The starting design was a 124-residue nanobody modelled against a DUF370 domain-containing protein from Bacillaceae.

Target sequence: MYLHIGEDTLVRTSEIIAILDKESTGFSDVLEEFLARRNQEIVNLSKKEYKSIVITKDQIYYSPLAAGTLKKRSQKLTVQEFPL

Starting nanobody: EVQLLESGGGEVQPGGSLRLSCAASGFTGIPLFSSWYRQAPGKQREWVSTIMYFGGRNYAESVKGRFTISRDNAKNTLYLQMSSLRAEDTAVYYCATLIVYLLGDLDNKVELYWGQGTLVTVKP

Backbone model:
Amino acid sequence: MYLHIGEDTLVRTSEIIAILDKESTGFSDVLEEFLARRNQEIVNLSKKEYKSIVITKDQIYYSPLAAGTLKKRSQKLTVQEFPL
Amino acid sequence: EVQLLESGGGEVQPGGSLRLSCAASGFTGIPLFSSWYRQAPGKQREWVSTIMYFGGRNYAESVKGRFTISRDNAKNTLYLQMSSLRAEDTAVYYCATLIVYLLGDLDNKVELYWGQGTLVTVKP
């Protein structure tokens, strides 16, 4: 089962460890510093401001989609709803 | 309760070596990032090195080639191997770990933990 996380990028939902919201109260300056220092190893799917960080077993992504949006999208795919 | 305990600090001559350890206990989440920071007297805390959950490593330019970060997953212990030590490396060294707790349905909580520090003194 796959989730679109931006820019036609698909991630297997079973490989997702965490989806962190940039606006989350648990988000800290230290985390932002960690990510900035690893910027070249992170796949940035956002053209401007990212809204979430998708962490998988093999890769970290900056996504233009909010964490709540990604979670809701995953739930719709699981229900196998395909509105035409 | 999460506890991070640093050890391995001490006094060393210039050019010497030390290995710092940071033993982690009391957590059930994923230690997503584990880092070493240092703070010299009267200075701001400075990032030294980070190791990621899947093994990627990065270093501050001032320690690159001299320091090596590593992790023993079986012991939940973070290491910093320091070589070619200089007087400017004198500081209290802290470990920090960002832990992700999975709450189900891609819901998660992120917590940052700090150790109490271990003093490294490089004699002039």
């Amino acid at each position: 089962m796959y989730l679109h996380i931006g820019e036609d990028t698909l991630v297997r939902t079973s490989e997702i460890i965490a989806i962190l919201d940039k606006e989350s109260t648990g988000f800290s300056d230290v985390l932002e510093e960690f990510l900035a220092r690893r910027n070249q190893e992170i796949v940035n799917l956002s053209k401007k401001e990212y809204k979430s960080i998708v962490i998988t077993k093999d890769q970290i992504y900056y996504s233009p989609l909010a964490a709540g949006t990604l979670k809701k999208r995953s739930q719709k795919l699981t229900v196998q709803e395909f509105p035409l | 309760e999460v506890q991070l305990l640093e050890s391995g600090g001490g006094e060393v001559q210039p050019g010497g070596s030390l290995r710092l350890s940071c033993a982690a206990s009391g957590f059930t989440g994923i230690p997503l990032f584990s880092s070493w920071y240092r703070q010299a007297p009267g200075k701001q805390r400075e990032w030294v090195s980070t190791i990621m959950y899947f093994g990627g490593r990065n270093y501050a330019e001032s320690v690159k080639g001299r320091f090596t970060i590593s992790r023993d997953n079986a012991k939940n212990t973070l290491y910093l191997q320091m070589s070619s030590l200089r007087a400017e490396d004198t500081a209290v060294y802290y470990c920090a770990t960002l832990i992700v707790y999975l709450l189900g349905d891609l819901d998660n909580k992120v917590e940052l933990y700090w150790g109490q520090g271990t003093l490294v003194t490089v004699k002039p």

Residues are numbered sequentially along each chain, not by an antibody scheme. In CDR1, L32 rested on target I55, and F33 on target L31, F34, L35 and I60. CDR2 reached target I17, R37, R38 and I60, while CDR3 ran along target I16 to L20 and met the helical V30 and L31. All structures and binding outcomes here are computer predictions, not measurements. Each round began from the parent sequence, the best design up to that point.

## Round 1: F54N

In CDR2, F54 lay against target I60. Changing it to asparagine was expected to help, and F54N entered the parent sequence. N54 hydrogen-bonded to the backbone of target D58, while its neighbour Y53 gained contact with target I55 and hydrogen bonds to the backbone of T56 and Q59. A small polar residue probably suited this target loop and let the tyrosine settle beside it.

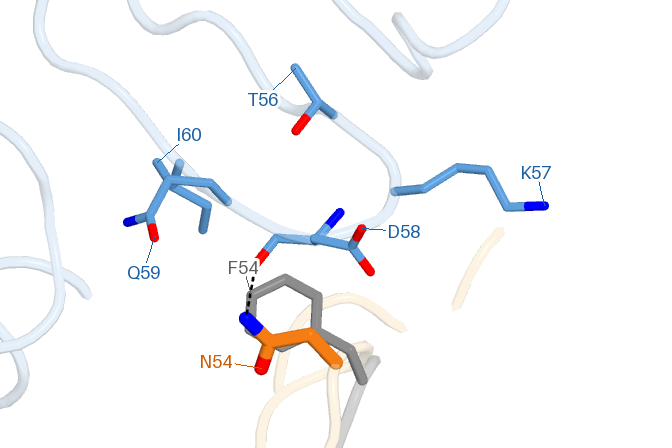
F54N, with the old side chain gray, the new one orange and target T56 to I60 blue. Dashes in these pictures mark polar contacts in a single prediction; a bond that most other predictions lack is treated as absent in the text.

## Round 2: Y53F/D105P

Besides making those two hydrogen bonds, Y53 touched target I17, I55, T56, K57 and I60. D105, in CDR3, only grazed target K71 and Q75. The double variant was a poorer predicted binder. F53 retained just I17, N54 lost its hydrogen bond, and P105 stayed peripheral. The missing tyrosine hydroxyl was a plausible cause, though this round could not separate the changes.

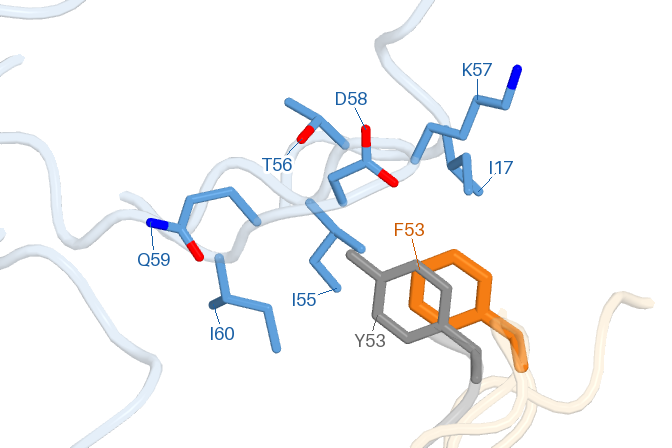
Y53F beside target I17 and I55 to I60.

## Round 3: Y53F/L106F

The same change at Y53, beside the target loop, was paired with one at CDR3 L106, which leaned on target K71 and bonded to it through its backbone. The predicted effect was negative. F106 added target I16, I19 and S74, and F53 kept most of its packing but neither hydrogen bond. Extra nonpolar contact apparently could not make up for those bonds.

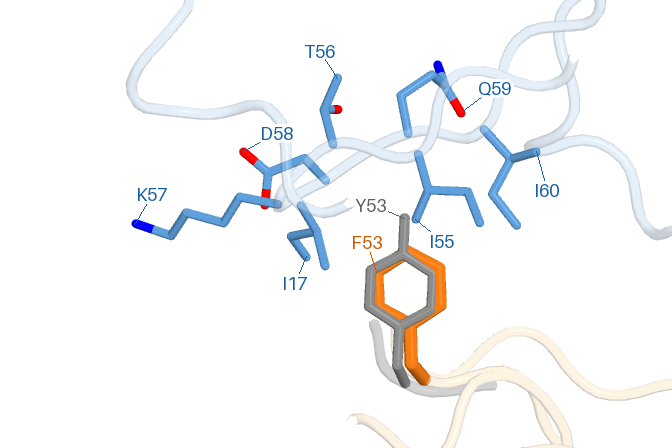
Y53F with target I17, I55, T56, Q59 and I60.

## Round 4: L106W

Binder L106, next to target K71, became tryptophan. Predicted binding was about the same, and the parent sequence stood. The indole spread over target L3, I16, I19, L70, K71 and S74, but the backbone hydrogen bond to K71 disappeared, perhaps cancelling any benefit of the wider contact.

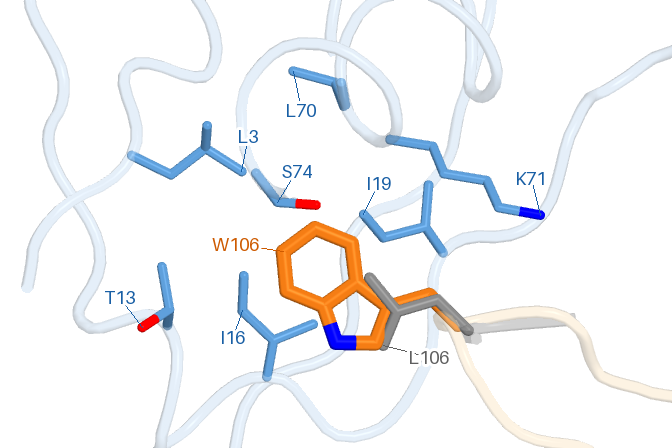
L106W among target L3, I16, I19, L70, K71 and S74.

## Round 5: D105P

Binder D105, at the fringe near target K71 and Q75, was changed to proline alone. The predicted effect was neutral, and the change was not kept. P105 merely brushed K71. Tolerance of this rigid, uncharged residue pointed to Y53F as the liability in round 2.

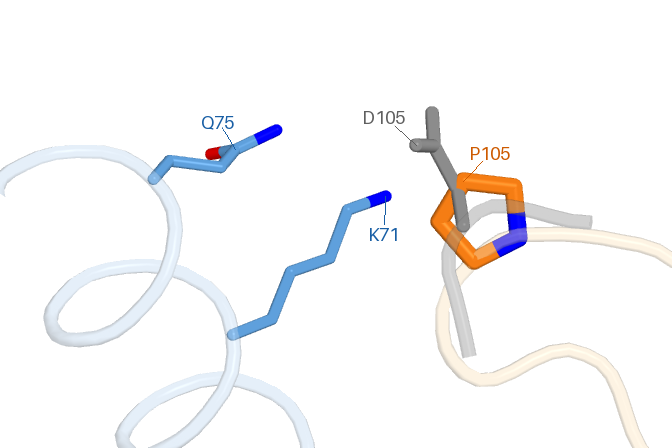
D105P near target K71 and Q75.

## Round 6: L32G

In CDR1, L32 sat against I55 on a target strand. Glycine was predicted to impair binding severely and was rejected. The variant could not be placed reliably on the target, leaving no new contacts to interpret. Removing the leucine probably cost a hydrophobic anchor and may also have loosened the loop.

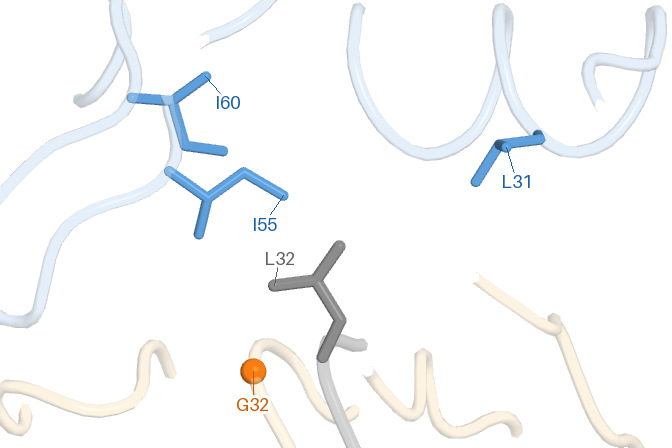
L32G with target L31, I55 and I60.

## Round 7: D107S

CDR3 D107 made only glancing contact with target K71. Serine was expected neither to help nor to hurt, so aspartate stayed. S107 touched the lysine just as lightly, suggesting that the negative charge contributed little in this parent sequence.

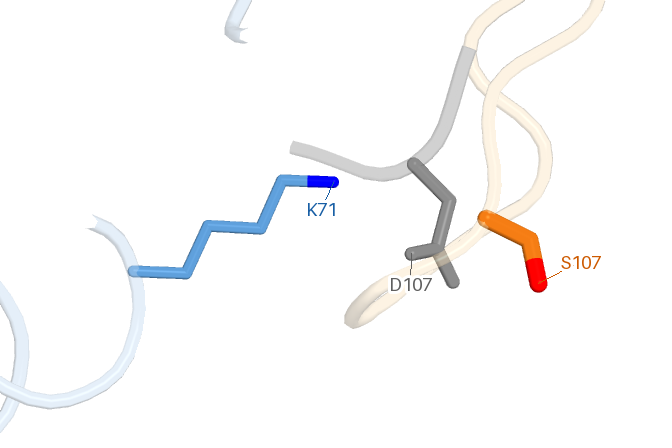
D107S beside target K71.

## Round 8: Y53F

This change removed only the hydroxyl of binder Y53, the residue bonded to the backbone of target T56 and Q59. It was expected to hurt and was dropped. F53 still touched target I17 and I55, but both bonds were gone. New contacts from binder W47, T50 and M52 to target E33 or F34 evidently did not compensate. The lost hydroxyl could therefore account for rounds 2 and 3 as well.

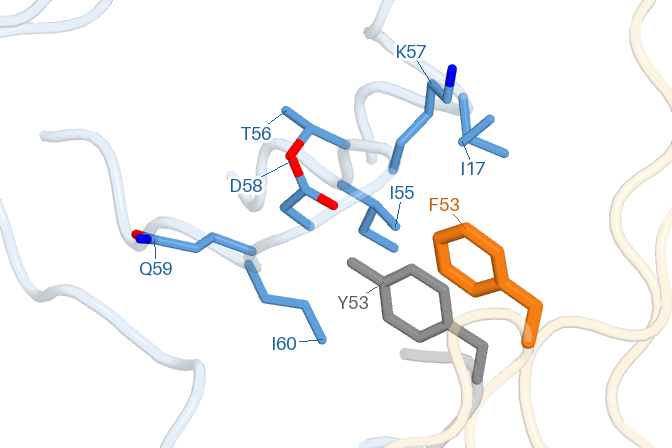
Y53F alongside target I17 and the segment from I55 to I60.

## Round 9: N108G

In CDR3, N108 rested on target strand residues A18 and L20. The glycine variant was a better predicted binder and became the parent sequence. Both G108 and L106 formed backbone-to-backbone hydrogen bonds with target I19, and L106 moved from target K71 to I16. Shedding the side chain probably allowed CDR3 to lie along the strand, much as neighbouring strands pair in a sheet.

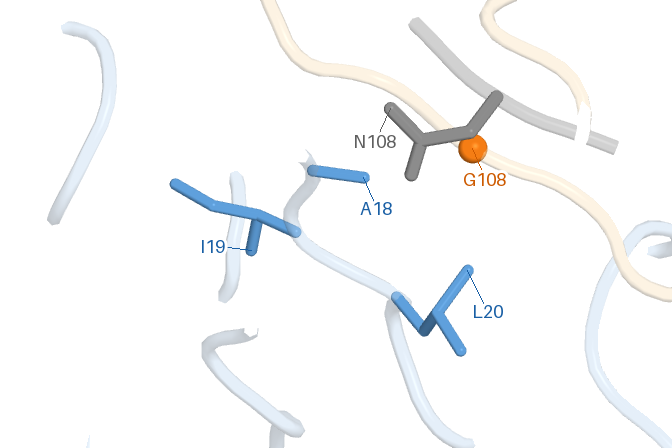
N108G against target A18, I19 and L20.

## Round 10: N58Y/G108K

CDR2 N58 skimmed target R37, R38 and N39, while G108 paired with the backbone of target I19. The predicted effect of changing both was strongly negative. Y58 lay against R38, but K108 found no stable partner. Both bonds to I19 vanished, as did the bond from binder N54 to target D58. Lysine may have disrupted the strand pairing, although neither change was tried alone.

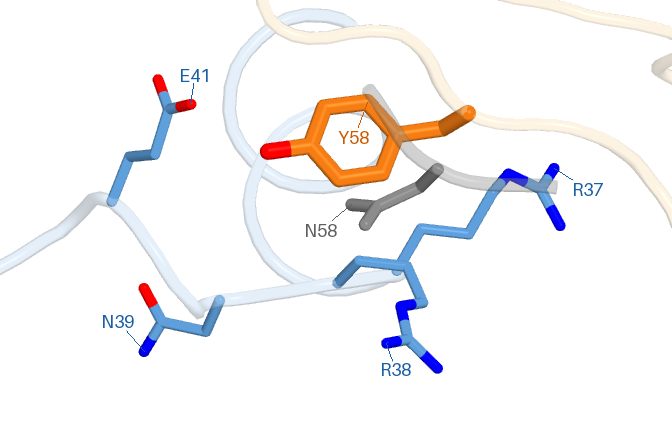
N58Y near target R37, R38, N39 and E41.

## Round 11: G56A

G56, in CDR2, scarcely reached target E41. Alanine left predicted binding essentially unchanged and was not adopted. A56 settled against E41, and binder T50 gained a hydrogen bond to target R38. The contacts did not explain why these additions brought no benefit.

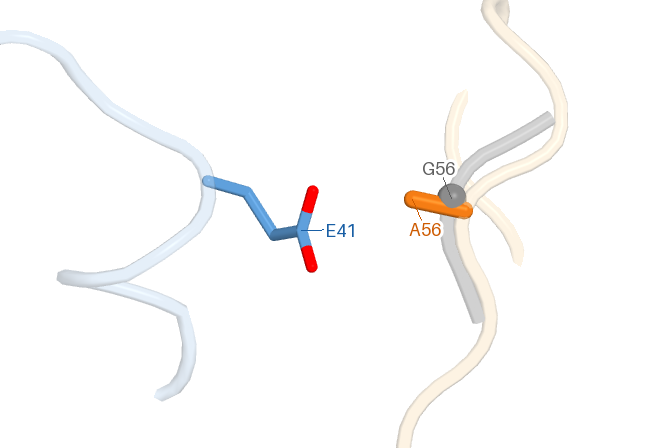
G56A beside target E41.

## Round 12: Y53A/L106Q

Binder Y53 touched target I55 and I60 and held its two hydrogen bonds, while L106 covered target I16 and I19 and bonded to the I19 backbone. The double variant was a far poorer predicted binder, with no dependable placement on the target. Alanine removed both ring and hydroxyl, and glutamine brought a polar group to a hydrophobic patch. Either or both could have been responsible.

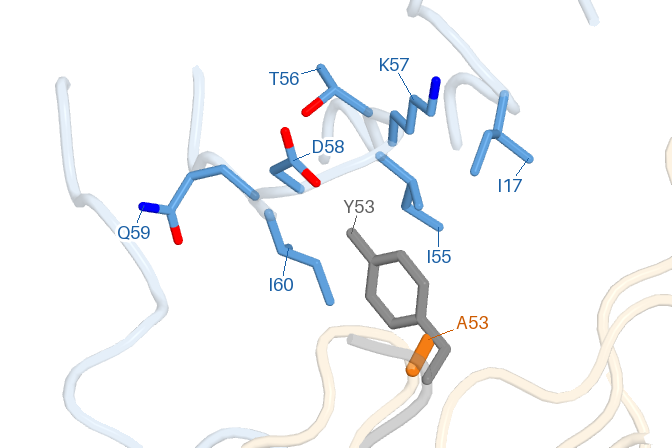
Y53A, laid onto the earlier design's pose, with target I17 and I55 to I60.

## Round 13: Y53P

Proline replaced binder Y53, which engaged target I55, T56, Q59 and I60. The change was predicted to impair binding. P53 only grazed target K57, and the nanobody shifted, taking F33 off target F34 and L35, and W47 off target R37. Proline could not reproduce the tyrosine's bonds, and its constrained backbone may have reshaped CDR2.

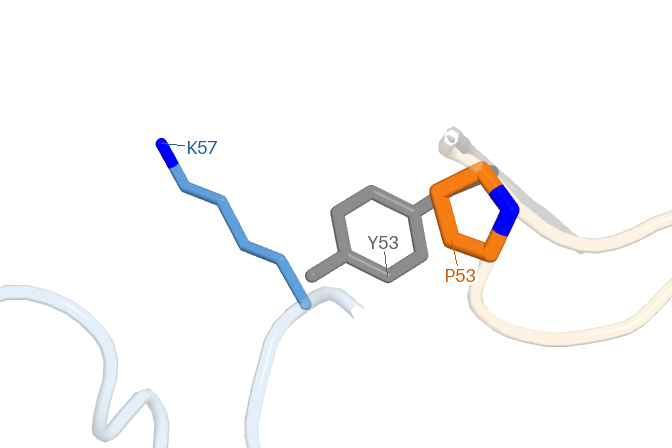
Y53P near target K57, with the old binder laid onto the new pose.

## Round 14: L106F

Binder L106, lying on target I16 and I19, became phenylalanine. This made little difference to predicted binding, so leucine remained. F106 kept both contacts and the backbone bond to I19. Together with round 4, this suggested that the site accepted larger hydrophobic residues without rewarding their bulk.

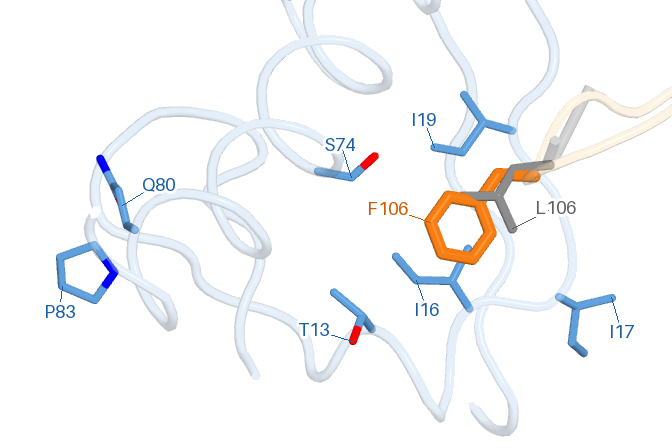
L106F among target T13, I16, I17, I19 and S74.

## Round 15: G56V/V100L

CDR2 G56 lay just within reach of target E41, as did CDR3 V100 of target A18 and L20. The pair was predicted to improve binding greatly, and both changes joined the parent sequence. V56 remained marginal, whereas L100 nestled against target A18, L20 and I55. Binder F33 gained target E41 and I42 while losing L35, and T50 hydrogen-bonded to target R38. The longer leucine plausibly filled a hydrophobic gap, but neither change was isolated, so the credit belonged to the pair.

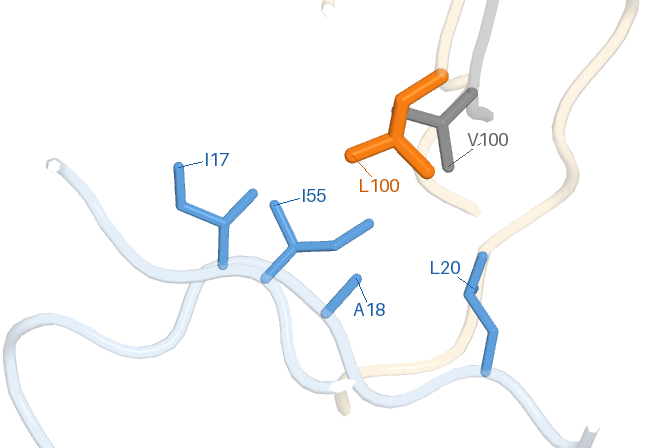
V100L with target I17, A18, L20 and I55.

## Round 16: Y53K

Binder Y53 now leaned on target K57 and I60, still bonding to the backbone of T56 and Q59. Lysine was expected to hurt badly and was rejected. K53 bonded to the backbone of target K57 instead, without the ring's packing, and binder M52 lost target I60. A flexible, charged donor seemed a poor substitute for a hydroxyl held on a rigid ring.

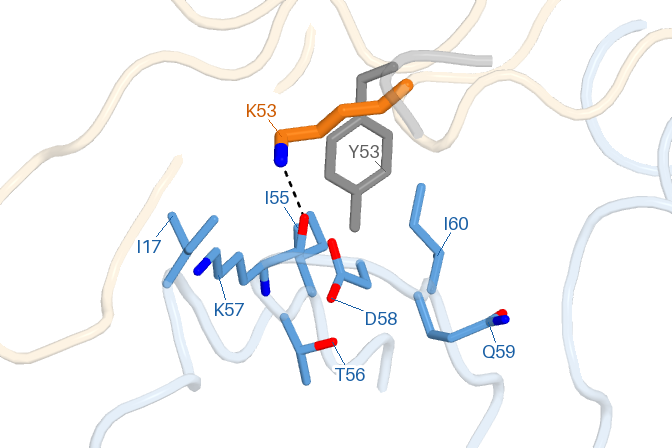
Y53K beside target I17 and I55 to I60.

## Round 17: F33V

In CDR1, F33 sat among target F34, R38, E41, I42 and I60. The predicted effect of valine was negative, and phenylalanine stayed. V33 reached only F34, and the hydrogen bonds from binder T50 to target R38 and from binder N58 to target E41 were lost. Valine was probably too short to span the space between the target's helix and strand.

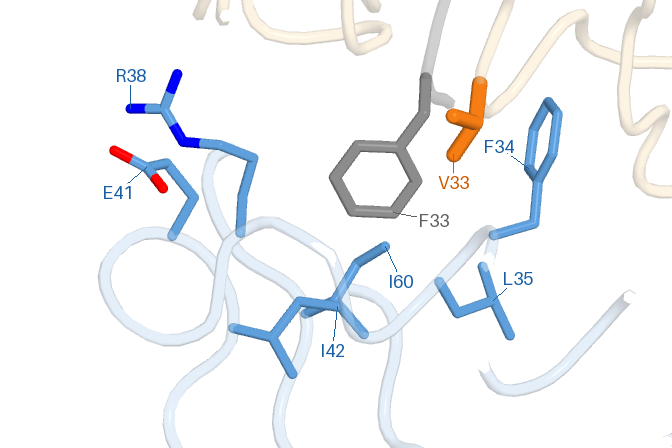
F33V among target F34, L35, R38, E41, I42 and I60.

## The resulting design

The best design carried F54N/G56V/V100L/N108G. It was a far better predicted binder than the start, with a confidently modelled interface.

Final nanobody: EVQLLESGGGEVQPGGSLRLSCAASGFTGIPLFSSWYRQAPGKQREWVSTIMYNGVRNYAESVKGRFTISRDNAKNTLYLQMSSLRAEDTAVYYCATLILYLLGDLDGKVELYWGQGTLVTVKP

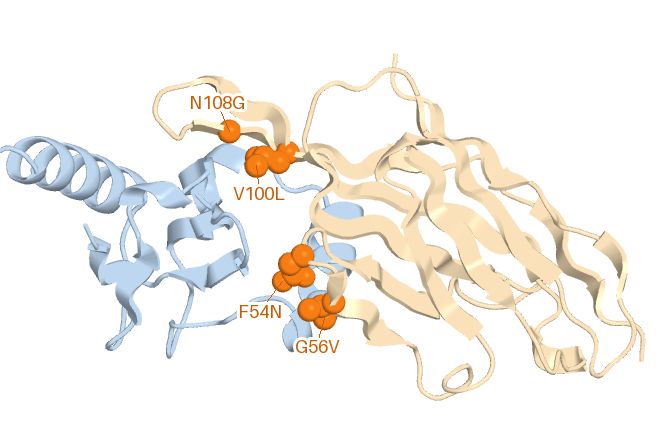
The final complex, with the target pale blue, the binder pale orange and side chains that differ from the start as orange spheres.

Against this target, the predictions favored hydrophobic packing flanked by hydrogen bonds to the target's backbone. The packing called for leucine at binder position 32 against target I55 and I60, and a large aromatic residue at 33 between target F34 and I60. Leucine at 100, favored together with valine at 56, covered target A18, L20 and I55.

On one flank, the predictions preferred tyrosine at binder position 53 and a small polar asparagine at 54, bonding to the backbone of target T56, D58 and Q59. On the other, they favored glycine at 108 and accepted leucine or phenylalanine at 106, with both positions pairing with target I19.

Extra bulk at binder position 106 and the changes tried at 105 and 107 offered no predicted gain. The changes to avoid were shrinking L32 or F33, introducing N58Y/G108K together, and replacing Y53, even with phenylalanine.